Engineer: The site on the bacterial cell shape determination protein CcmA is an exposed strand edge, with backbone groups that need hydrogen bonds and greasy side chains that need cover. How does a minibinder satisfy both?

The target is: MTVRNQKKYRTDIVNTVIGEDSTVKGVLHSQRSIRIEGSFEGEVNSQGEVYIGQKSKVKATLIAKHVVVGGEVIGNIEAIKSLHILKTGRVYGDIAGDELKIDEGGVYKGKVNMDIISAKNAYEGSFQLAKK

The starting binder is: DKYKKYNYRMIVFVEKLSKEEKEKLAKEAKEFAEKYGIILIEIIYGLELYFKDENLNKLLRFLKKYFDHGAEVELKRIN

Backbone model:
Amino acid sequence: MTVRNQKKYRTDIVNTVIGEDSTVKGVLHSQRSIRIEGSFEGEVNSQGEVYIGQKSKVKATLIAKHVVVGGEVIGNIEAIKSLHILKTGRVYGDIAGDELKIDEGGVYKGKVNMDIISAKNAYEGSFQLAKK
Amino acid sequence: DKYKKYNYRMIVFVEKLSKEEKEKLAKEAKEFAEKYGIILIEIIYGLELYFKDENLNKLLRFLKKYFDHGAEVELKRIN
Repeated sequence: MTVRNQKKYRTDIVNTVIGEDSTVKGVLHSQRSIRIEGSFEGEVNSQGEVYIGQKSKVKATLIAKHVVVGGEVIGNIEAIKSLHILKTGRVYGDIAGDELKIDEGGVYKGKVNMDIISAKNAYEGSFQLAKK
Repeated sequence: DKYKKYNYRMIVFVEKLSKEEKEKLAKEAKEFAEKYGIILIEIIYGLELYFKDENLNKLLRFLKKYFDHGAEVELKRIN
């Protein structure tokens, strides 16, 4: 058996890091997880997790399986499986996905869509609603 | 403090909803709040809710149709 289990239903390998003192504008597309510790403006699309660090300021559309927010995000988030807003996290904009979790101190403001259809367009072709 | 046993404070802003939608939301939200032990307060801008973590995603799913019609929330974890 070929061992490819790290890619079957989790893409937890980080292949892109935007450092704390960096500013990036544009479109970032990754087959794997992305960590943003600096500033970003534009669009981020990951097949795995997008992590937004505590000191990060992001003005973007984020599309991922999991999104973890420790900093500030202004824009829309399509977190197919889960959005987790940490103690220091601030999210302003529209969110979509299957589950929202907020740690004590975290803040969200905007519109929420718990229908995963939009998020599925960014996902690897799995149709989660049909599994129920 | 009477809010200490709740994890979330939510404000539902209803300004963009029609009068009919506001009335329907208020009625349905009251029923939802009674069913799940949620504190619901009617305020000038809409509804203020206090609820436990286990009810967050159910409440968001209930509110989806109103978000589609222009309602918004502010959601803060307070405990």

Analyst: Every structure and binding effect here is computed, with no assay behind it. Each mutant is compared with the reference, the best design so far. Mutations are always in the binder, and residues numbered above 79 are the target's.

Engineer: Does phenylalanine 67 to isoleucine, with valine 73 to arginine, gain binding?

Analyst: No, it is predicted to lose binding heavily. Phe67 rests against the target's Lys111 and Val112, while Val73 meets Tyr108 and pairs with the Gly110 backbone. The mutant cannot be placed reliably. Burying a charge may be responsible, but neither mutation is isolated.

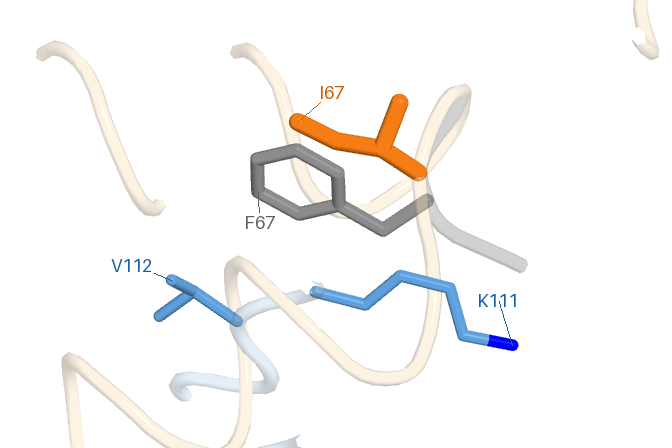
Phenylalanine 67 to isoleucine, overlaid on the earlier pose, with the old side chain gray, the new orange, and target Lys111 and Val112 blue. Only one of the repeated predictions is pictured each time, with dashes for its possible hydrogen bonds; only those that persist from model to model count as bonds in the text.

Engineer: Does binding rise after leucine 56 to tyrosine?

Analyst: No, predicted binding falls sharply. Leu56, on the second helix, sits against the target's Leu100, and with tyrosine no dependable binding arrangement emerges. The larger, hydroxyl-bearing ring probably does not fit.

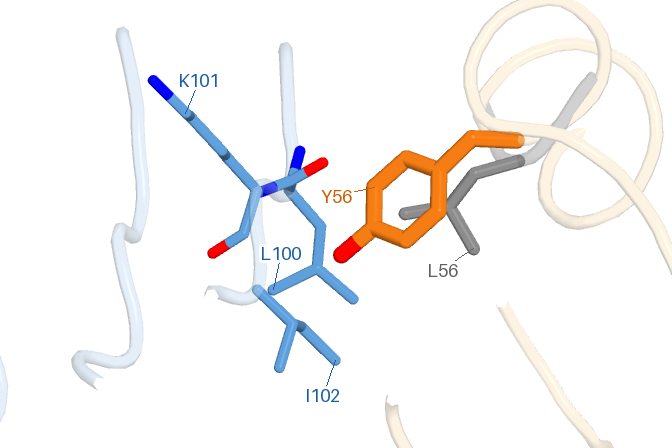
Leucine 56 to tyrosine, overlaid on the earlier pose beside target Leu100, Lys101 and Ile102.

Engineer: Is leucine 60 to proline, with leucine 75 to alanine, a stronger or weaker candidate?

Analyst: Much weaker, by prediction. Leu60 covers the target's Val112 and Met114, and Leu75 covers Ile102 and Tyr108. The mutant's placement is uncertain. Proline may disrupt the helix and alanine may leave a cavity.

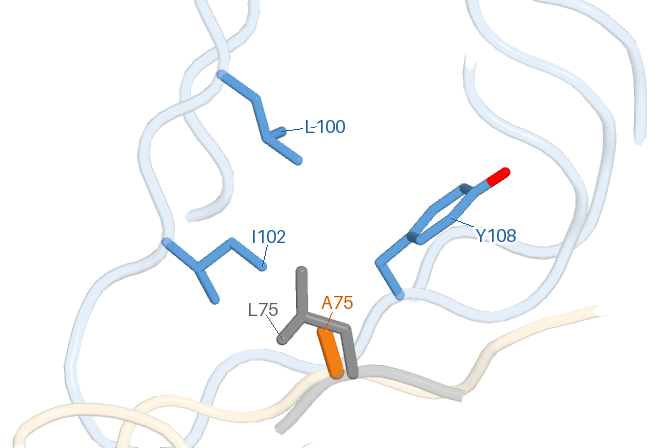
Leucine 75 to alanine, near target Leu100, Ile102 and Tyr108.

Engineer: Does lysine 76 to leucine make the association less stable?

Analyst: No, the modelled association becomes far more stable, and this is the new reference. Lys76, on the pairing strand, leans on the target's Val107, whereas leucine only grazes Gly105 through Val107. Elsewhere, the target's Val112 gains a backbone hydrogen bond with binder Ala71 and contact with Val73, while losing Phe67. The benefit may come indirectly, through longer strand pairing.

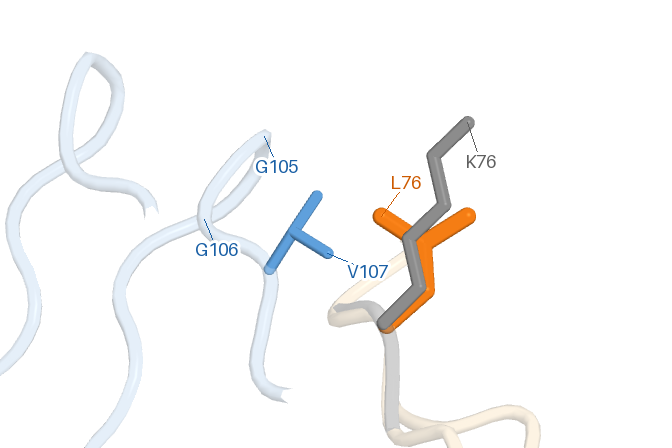
Lysine 76 to leucine, near target Gly105, Gly106 and Val107.

Engineer: Should phenylalanine 51 to valine count as a gain of binding?

Analyst: No, the predicted loss is large. Neither residue, on the third strand, steadily touches the target, yet the Ala71 hydrogen bond disappears and Leu56 leaves the target's Leu100. Phe51 may support the fold behind the interface.

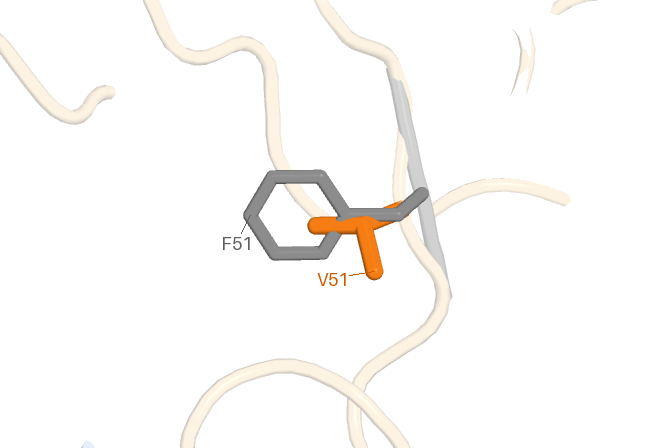
Phenylalanine 51 to valine, with no target residue close enough to draw.

Engineer: Does binding rise with glutamate 74 to lysine and leucine 76 to proline?

Analyst: No, computed binding falls steeply. Position 74 still meets the target's Lys109 and position 76 stays marginal, but Ala71 and Val73 lose Val112. Like-charge repulsion and a proline-distorted strand are both plausible causes.

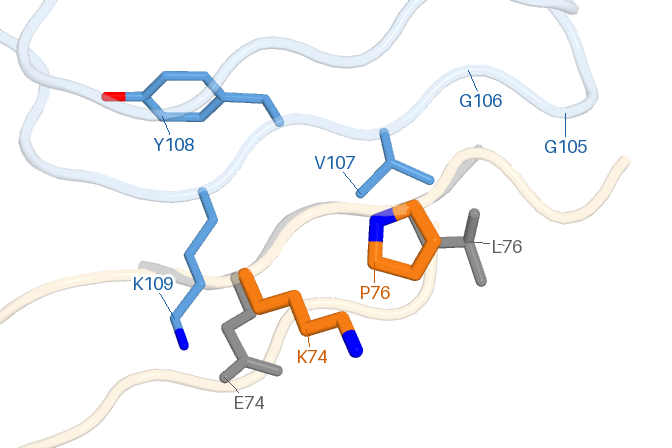
Glutamate 74 to lysine and leucine 76 to proline, along target Gly105 through Lys109.

Engineer: Would leucine 60 to valine plus lysine 64 to alanine be stronger or weaker?

Analyst: Far weaker, the prediction suggests. Valine keeps the target's Val112 and Met114 but no longer reaches Leu100, and alanine gives up a salt bridge to Asp115. The Ala71 hydrogen bond goes too. Either shortening could matter.

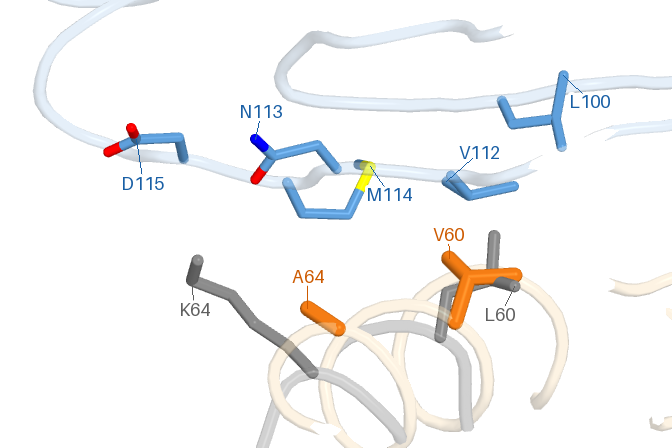
Leucine 60 to valine and lysine 64 to alanine, near target Leu100, Val112, Met114 and Asp115.

Engineer: Do lysine 64 to serine and leucine 76 to alanine destabilize the association?

Analyst: Yes, it is predicted to be much less stable. Serine loses the salt bridge to the target's Asp115, alanine only brushes Gly106, and pairing at Val112 is lost again. The two effects cannot be separated.

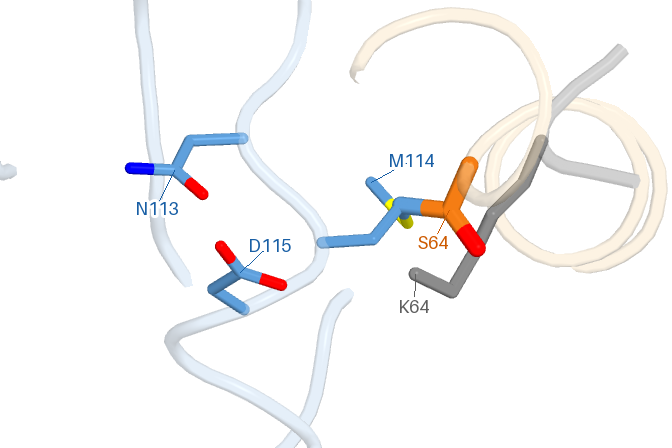
Lysine 64 to serine, near target Asn113, Met114 and Asp115.

Engineer: Is tyrosine 8 to tryptophan, with leucine 75 to methionine, a gain-of-binding mutant?

Analyst: No, a large loss is predicted. Both original side chains touch the target's Ile102. Tryptophan keeps that contact but loses tyrosine's hydrogen bond to its backbone, while methionine retains only Tyr108. A looser hold on Ile102 may explain the result.

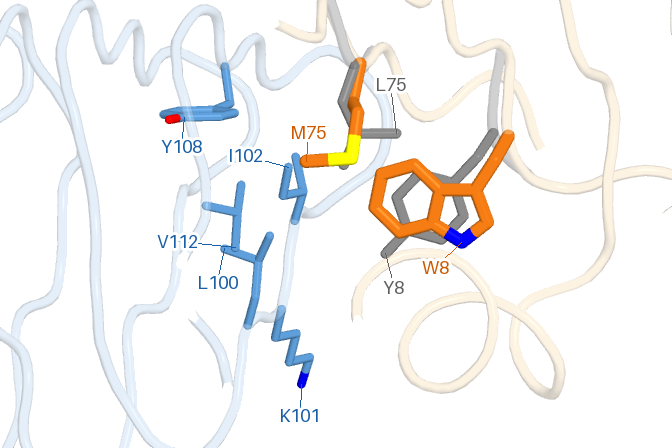
Tyrosine 8 to tryptophan and leucine 75 to methionine, around target Ile102 and Tyr108.

Engineer: Does binding rise after leucine 75 to isoleucine and arginine 77 to glycine?

Analyst: Yes, predicted binding rises, and both mutations enter the reference. Ile75 preserves the contacts with the target's Ile102 and Tyr108. Gly77 sheds arginine's contacts with Ile102 through Glu104 but keeps the backbone hydrogen bonds to Gly105 and Gly106. The contacts don't explain the gain, though isoleucine's preference for strands might contribute.

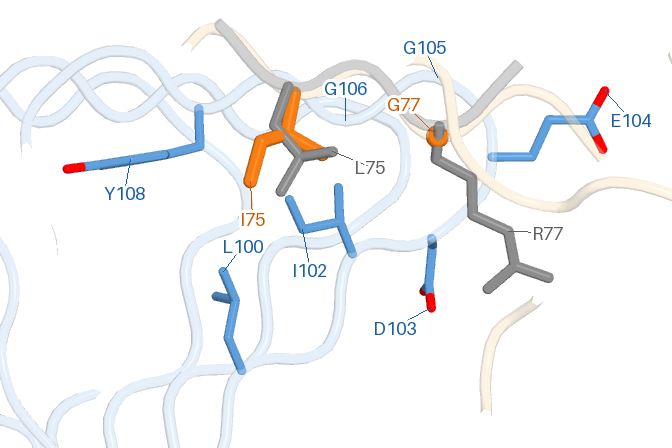
Leucine 75 to isoleucine and arginine 77 to glycine, near target Ile102 through Gly106 and Tyr108.

Engineer: Is tyrosine 8 to arginine, with leucine 76 to histidine, stronger or weaker?

Analyst: Much weaker, as modelled. Arginine keeps the hydrogen bond to the target's Ile102 backbone but loses the packing against that residue. Position 76 shifts from Gly105 to Val107. Reduced hydrophobicity at either position could be the cost.

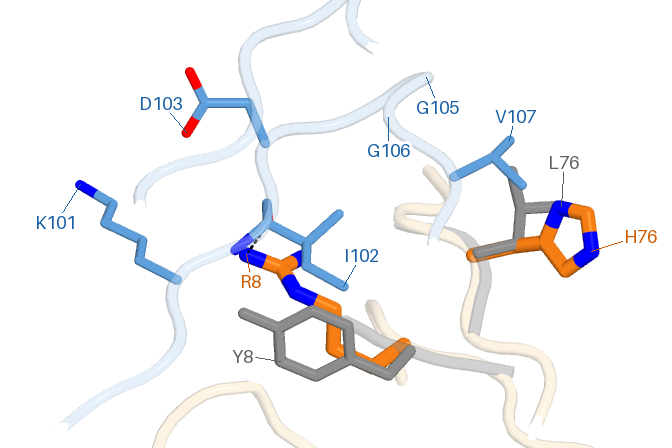
Tyrosine 8 to arginine and leucine 76 to histidine, near target Ile102, Gly105 and Val107.

Engineer: Does isoleucine 78 to arginine make the association less stable?

Analyst: Yes, its predicted stability drops. Ile78, just past the pairing strand, skims the target's Glu104, and arginine skims Glu104 and Gly105. Such faint contacts don't account for the loss.

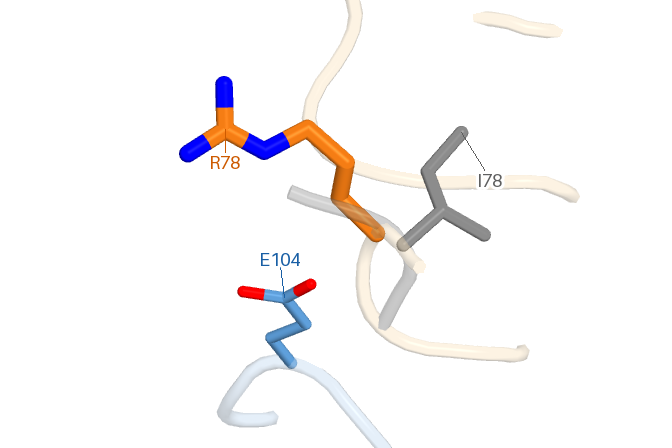
Isoleucine 78 to arginine, near target Glu104.

Engineer: Do lysine 64 to methionine and histidine 69 to glycine gain binding?

Analyst: Yes, a gain is predicted, and this mutant becomes the reference. Position 64 moves from the target's Asp115 to lie against Asn113 and Met114. His69 has no lasting contact, while Gly69 lightly touches Lys111 and Asn113. Methionine's packing or an easier turn at glycine could be helping.

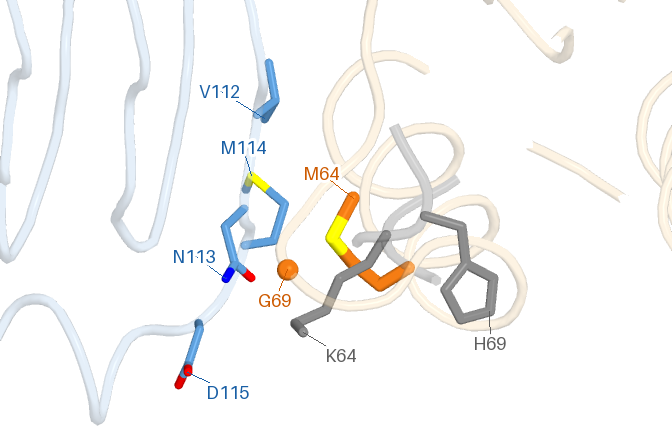
Lysine 64 to methionine and histidine 69 to glycine, near target Val112 through Asp115.

Engineer: Does binding rise with lysine 16 to glutamate and leucine 76 to isoleucine?

Analyst: No, it stays flat in the prediction, so the reference stands. Lys16 has no steady contact here, and glutamate hardly reaches the target's Lys111. Isoleucine settles against Val107, which leucine only grazes, without a net benefit.

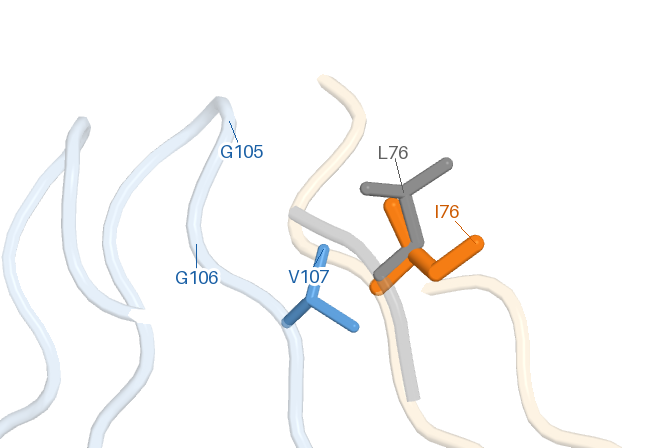
Leucine 76 to isoleucine, near target Gly105, Gly106 and Val107.

Engineer: Would glutamate 72 to glutamine be stronger or weaker?

Analyst: Neither; predicted binding is equivalent. Both residues lie against the target's Gly110, which suggests the charge is dispensable.

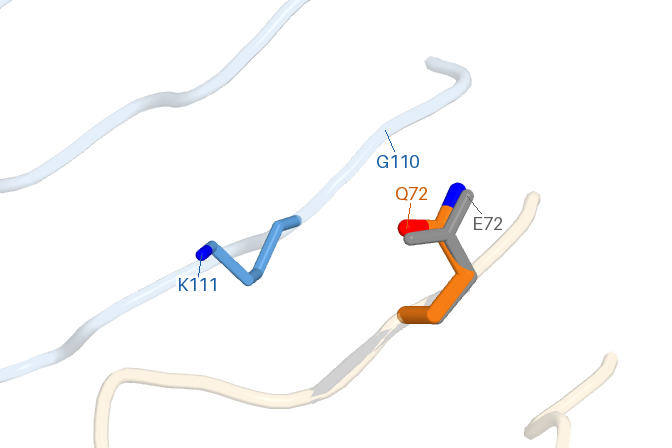
Glutamate 72 to glutamine, near target Gly110 and Lys111.

Engineer: Does methionine 64 to glutamine destabilize the association?

Analyst: No, computed stability is about the same. Glutamine stays against the target's Asn113 and trades packing on Met114 for hydrogen bonds to Asn113 and the Met114 backbone. A long side chain, polar or not, apparently serves. The reference keeps methionine.

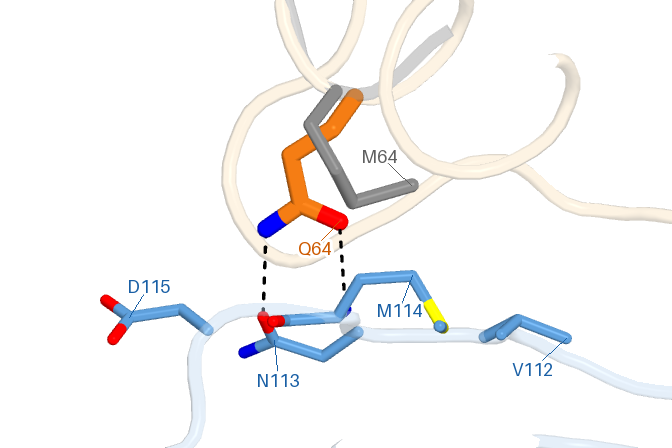
Methionine 64 to glutamine, near target Asn113 and Met114.

Engineer: Is asparagine 57 to histidine, with glutamate 74 to leucine, a gain?

Analyst: No, the predicted effect is neutral. Histidine preserves contact with the target's Glu99 and a hydrogen bond to the Leu100 backbone, and leucine still meets Lys109. Binder Arg61 loses Asp98 and Leu60 loses Leu100, while Leu76 gains Val107, so the changes may offset one another.

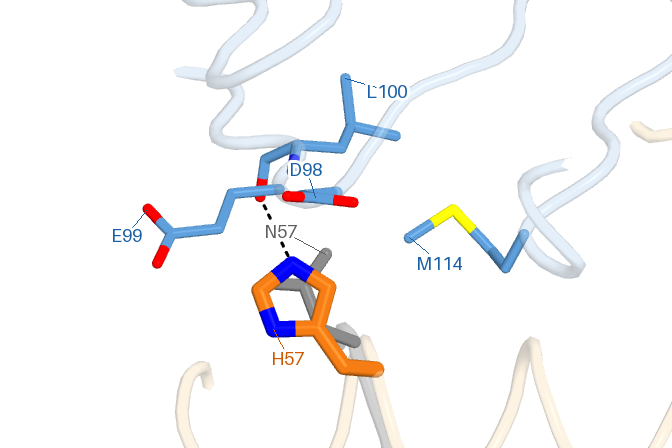
Asparagine 57 to histidine, near target Asp98, Glu99, Leu100 and Met114.

Engineer: Does binding rise after glutamate 34 to lysine?

Analyst: No, it is expected to stay level. This first-helix position makes no steady target contact with either charge.

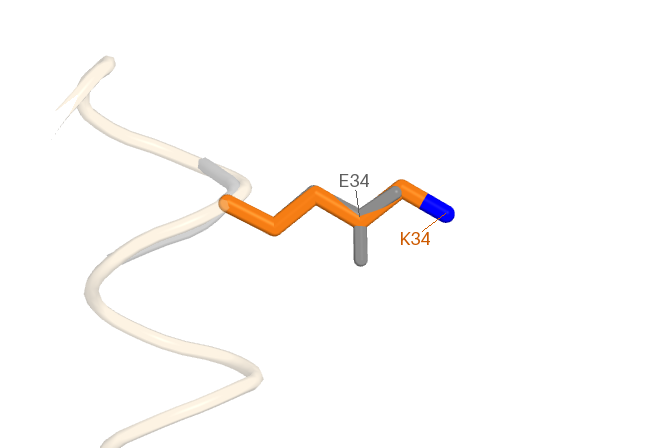
Glutamate 34 to lysine, with no target residue close enough to draw.

Engineer: Is isoleucine 78 to tyrosine a stronger or weaker candidate?

Analyst: Weaker, by prediction. Both residues merely brush the target's Glu104, so the contacts again leave the preference for isoleucine unexplained.

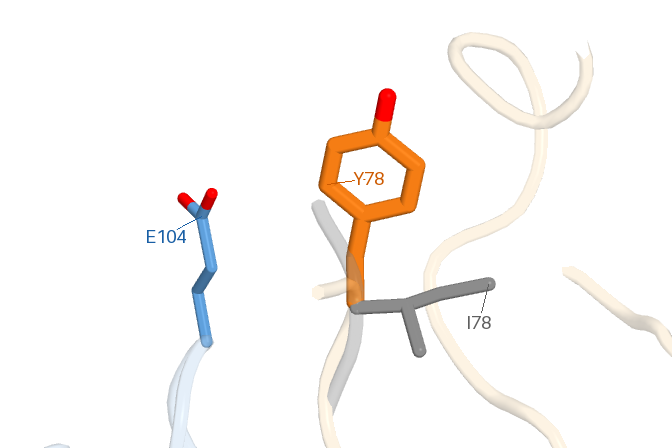
Isoleucine 78 to tyrosine, near target Glu104.

Engineer: Which design comes out best overall?

Analyst: The one carrying lysine 64 to methionine, histidine 69 to glycine, leucine 75 to isoleucine, lysine 76 to leucine and arginine 77 to glycine. It is predicted to bind far better than the start, with a confidently modelled interface.

Its sequence is: DKYKKYNYRMIVFVEKLSKEEKEKLAKEAKEFAEKYGIILIEIIYGLELYFKDENLNKLLRFLMKYFDGGAEVEILGIN

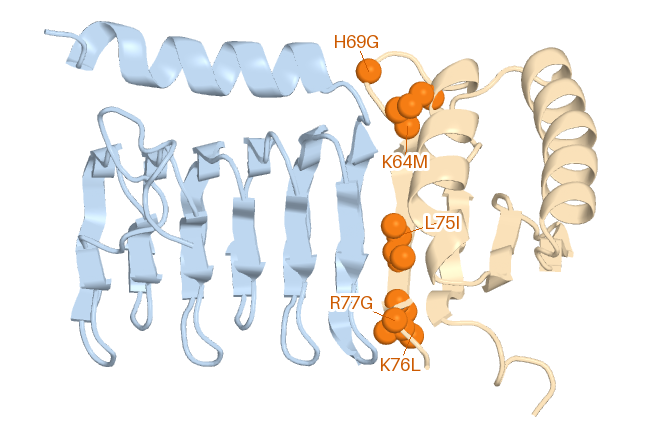
The final complex, with the target pale blue, the binder pale orange and side chains that differ from the start as orange spheres.

Engineer: What does this target want from a binder?

Analyst: The predictions favor a strand that pairs along its edge, with binder positions 71, 73, 75 and 77 bonding to the backbones of target Val112, Gly110, Tyr108, Gly106 and Gly105. Branched hydrophobic Val73 and Ile75 cover the target's Tyr108, and Tyr8 offers Ile102 both a ring and a hydrogen bond. Position 76 does well with leucine and apparently accepts isoleucine.

On the helix, they favor leucines at 56 and 60 over the patch formed by target Leu100, Val112 and Met114, and methionine or glutamine at 64. Asn57 and Arg61 add polar contacts, while the charges at 34, 72 and 74 appear nonessential.

They argue against tyrosine at 56, valine in place of Phe51, and arginine or tyrosine in place of Ile78. With less certainty, because those mutations come in pairs, they also disfavor prolines in the contacting helix or strand, shortened side chains at 60, 64, 75 and 76, and positive charges at 8, 73 and 74.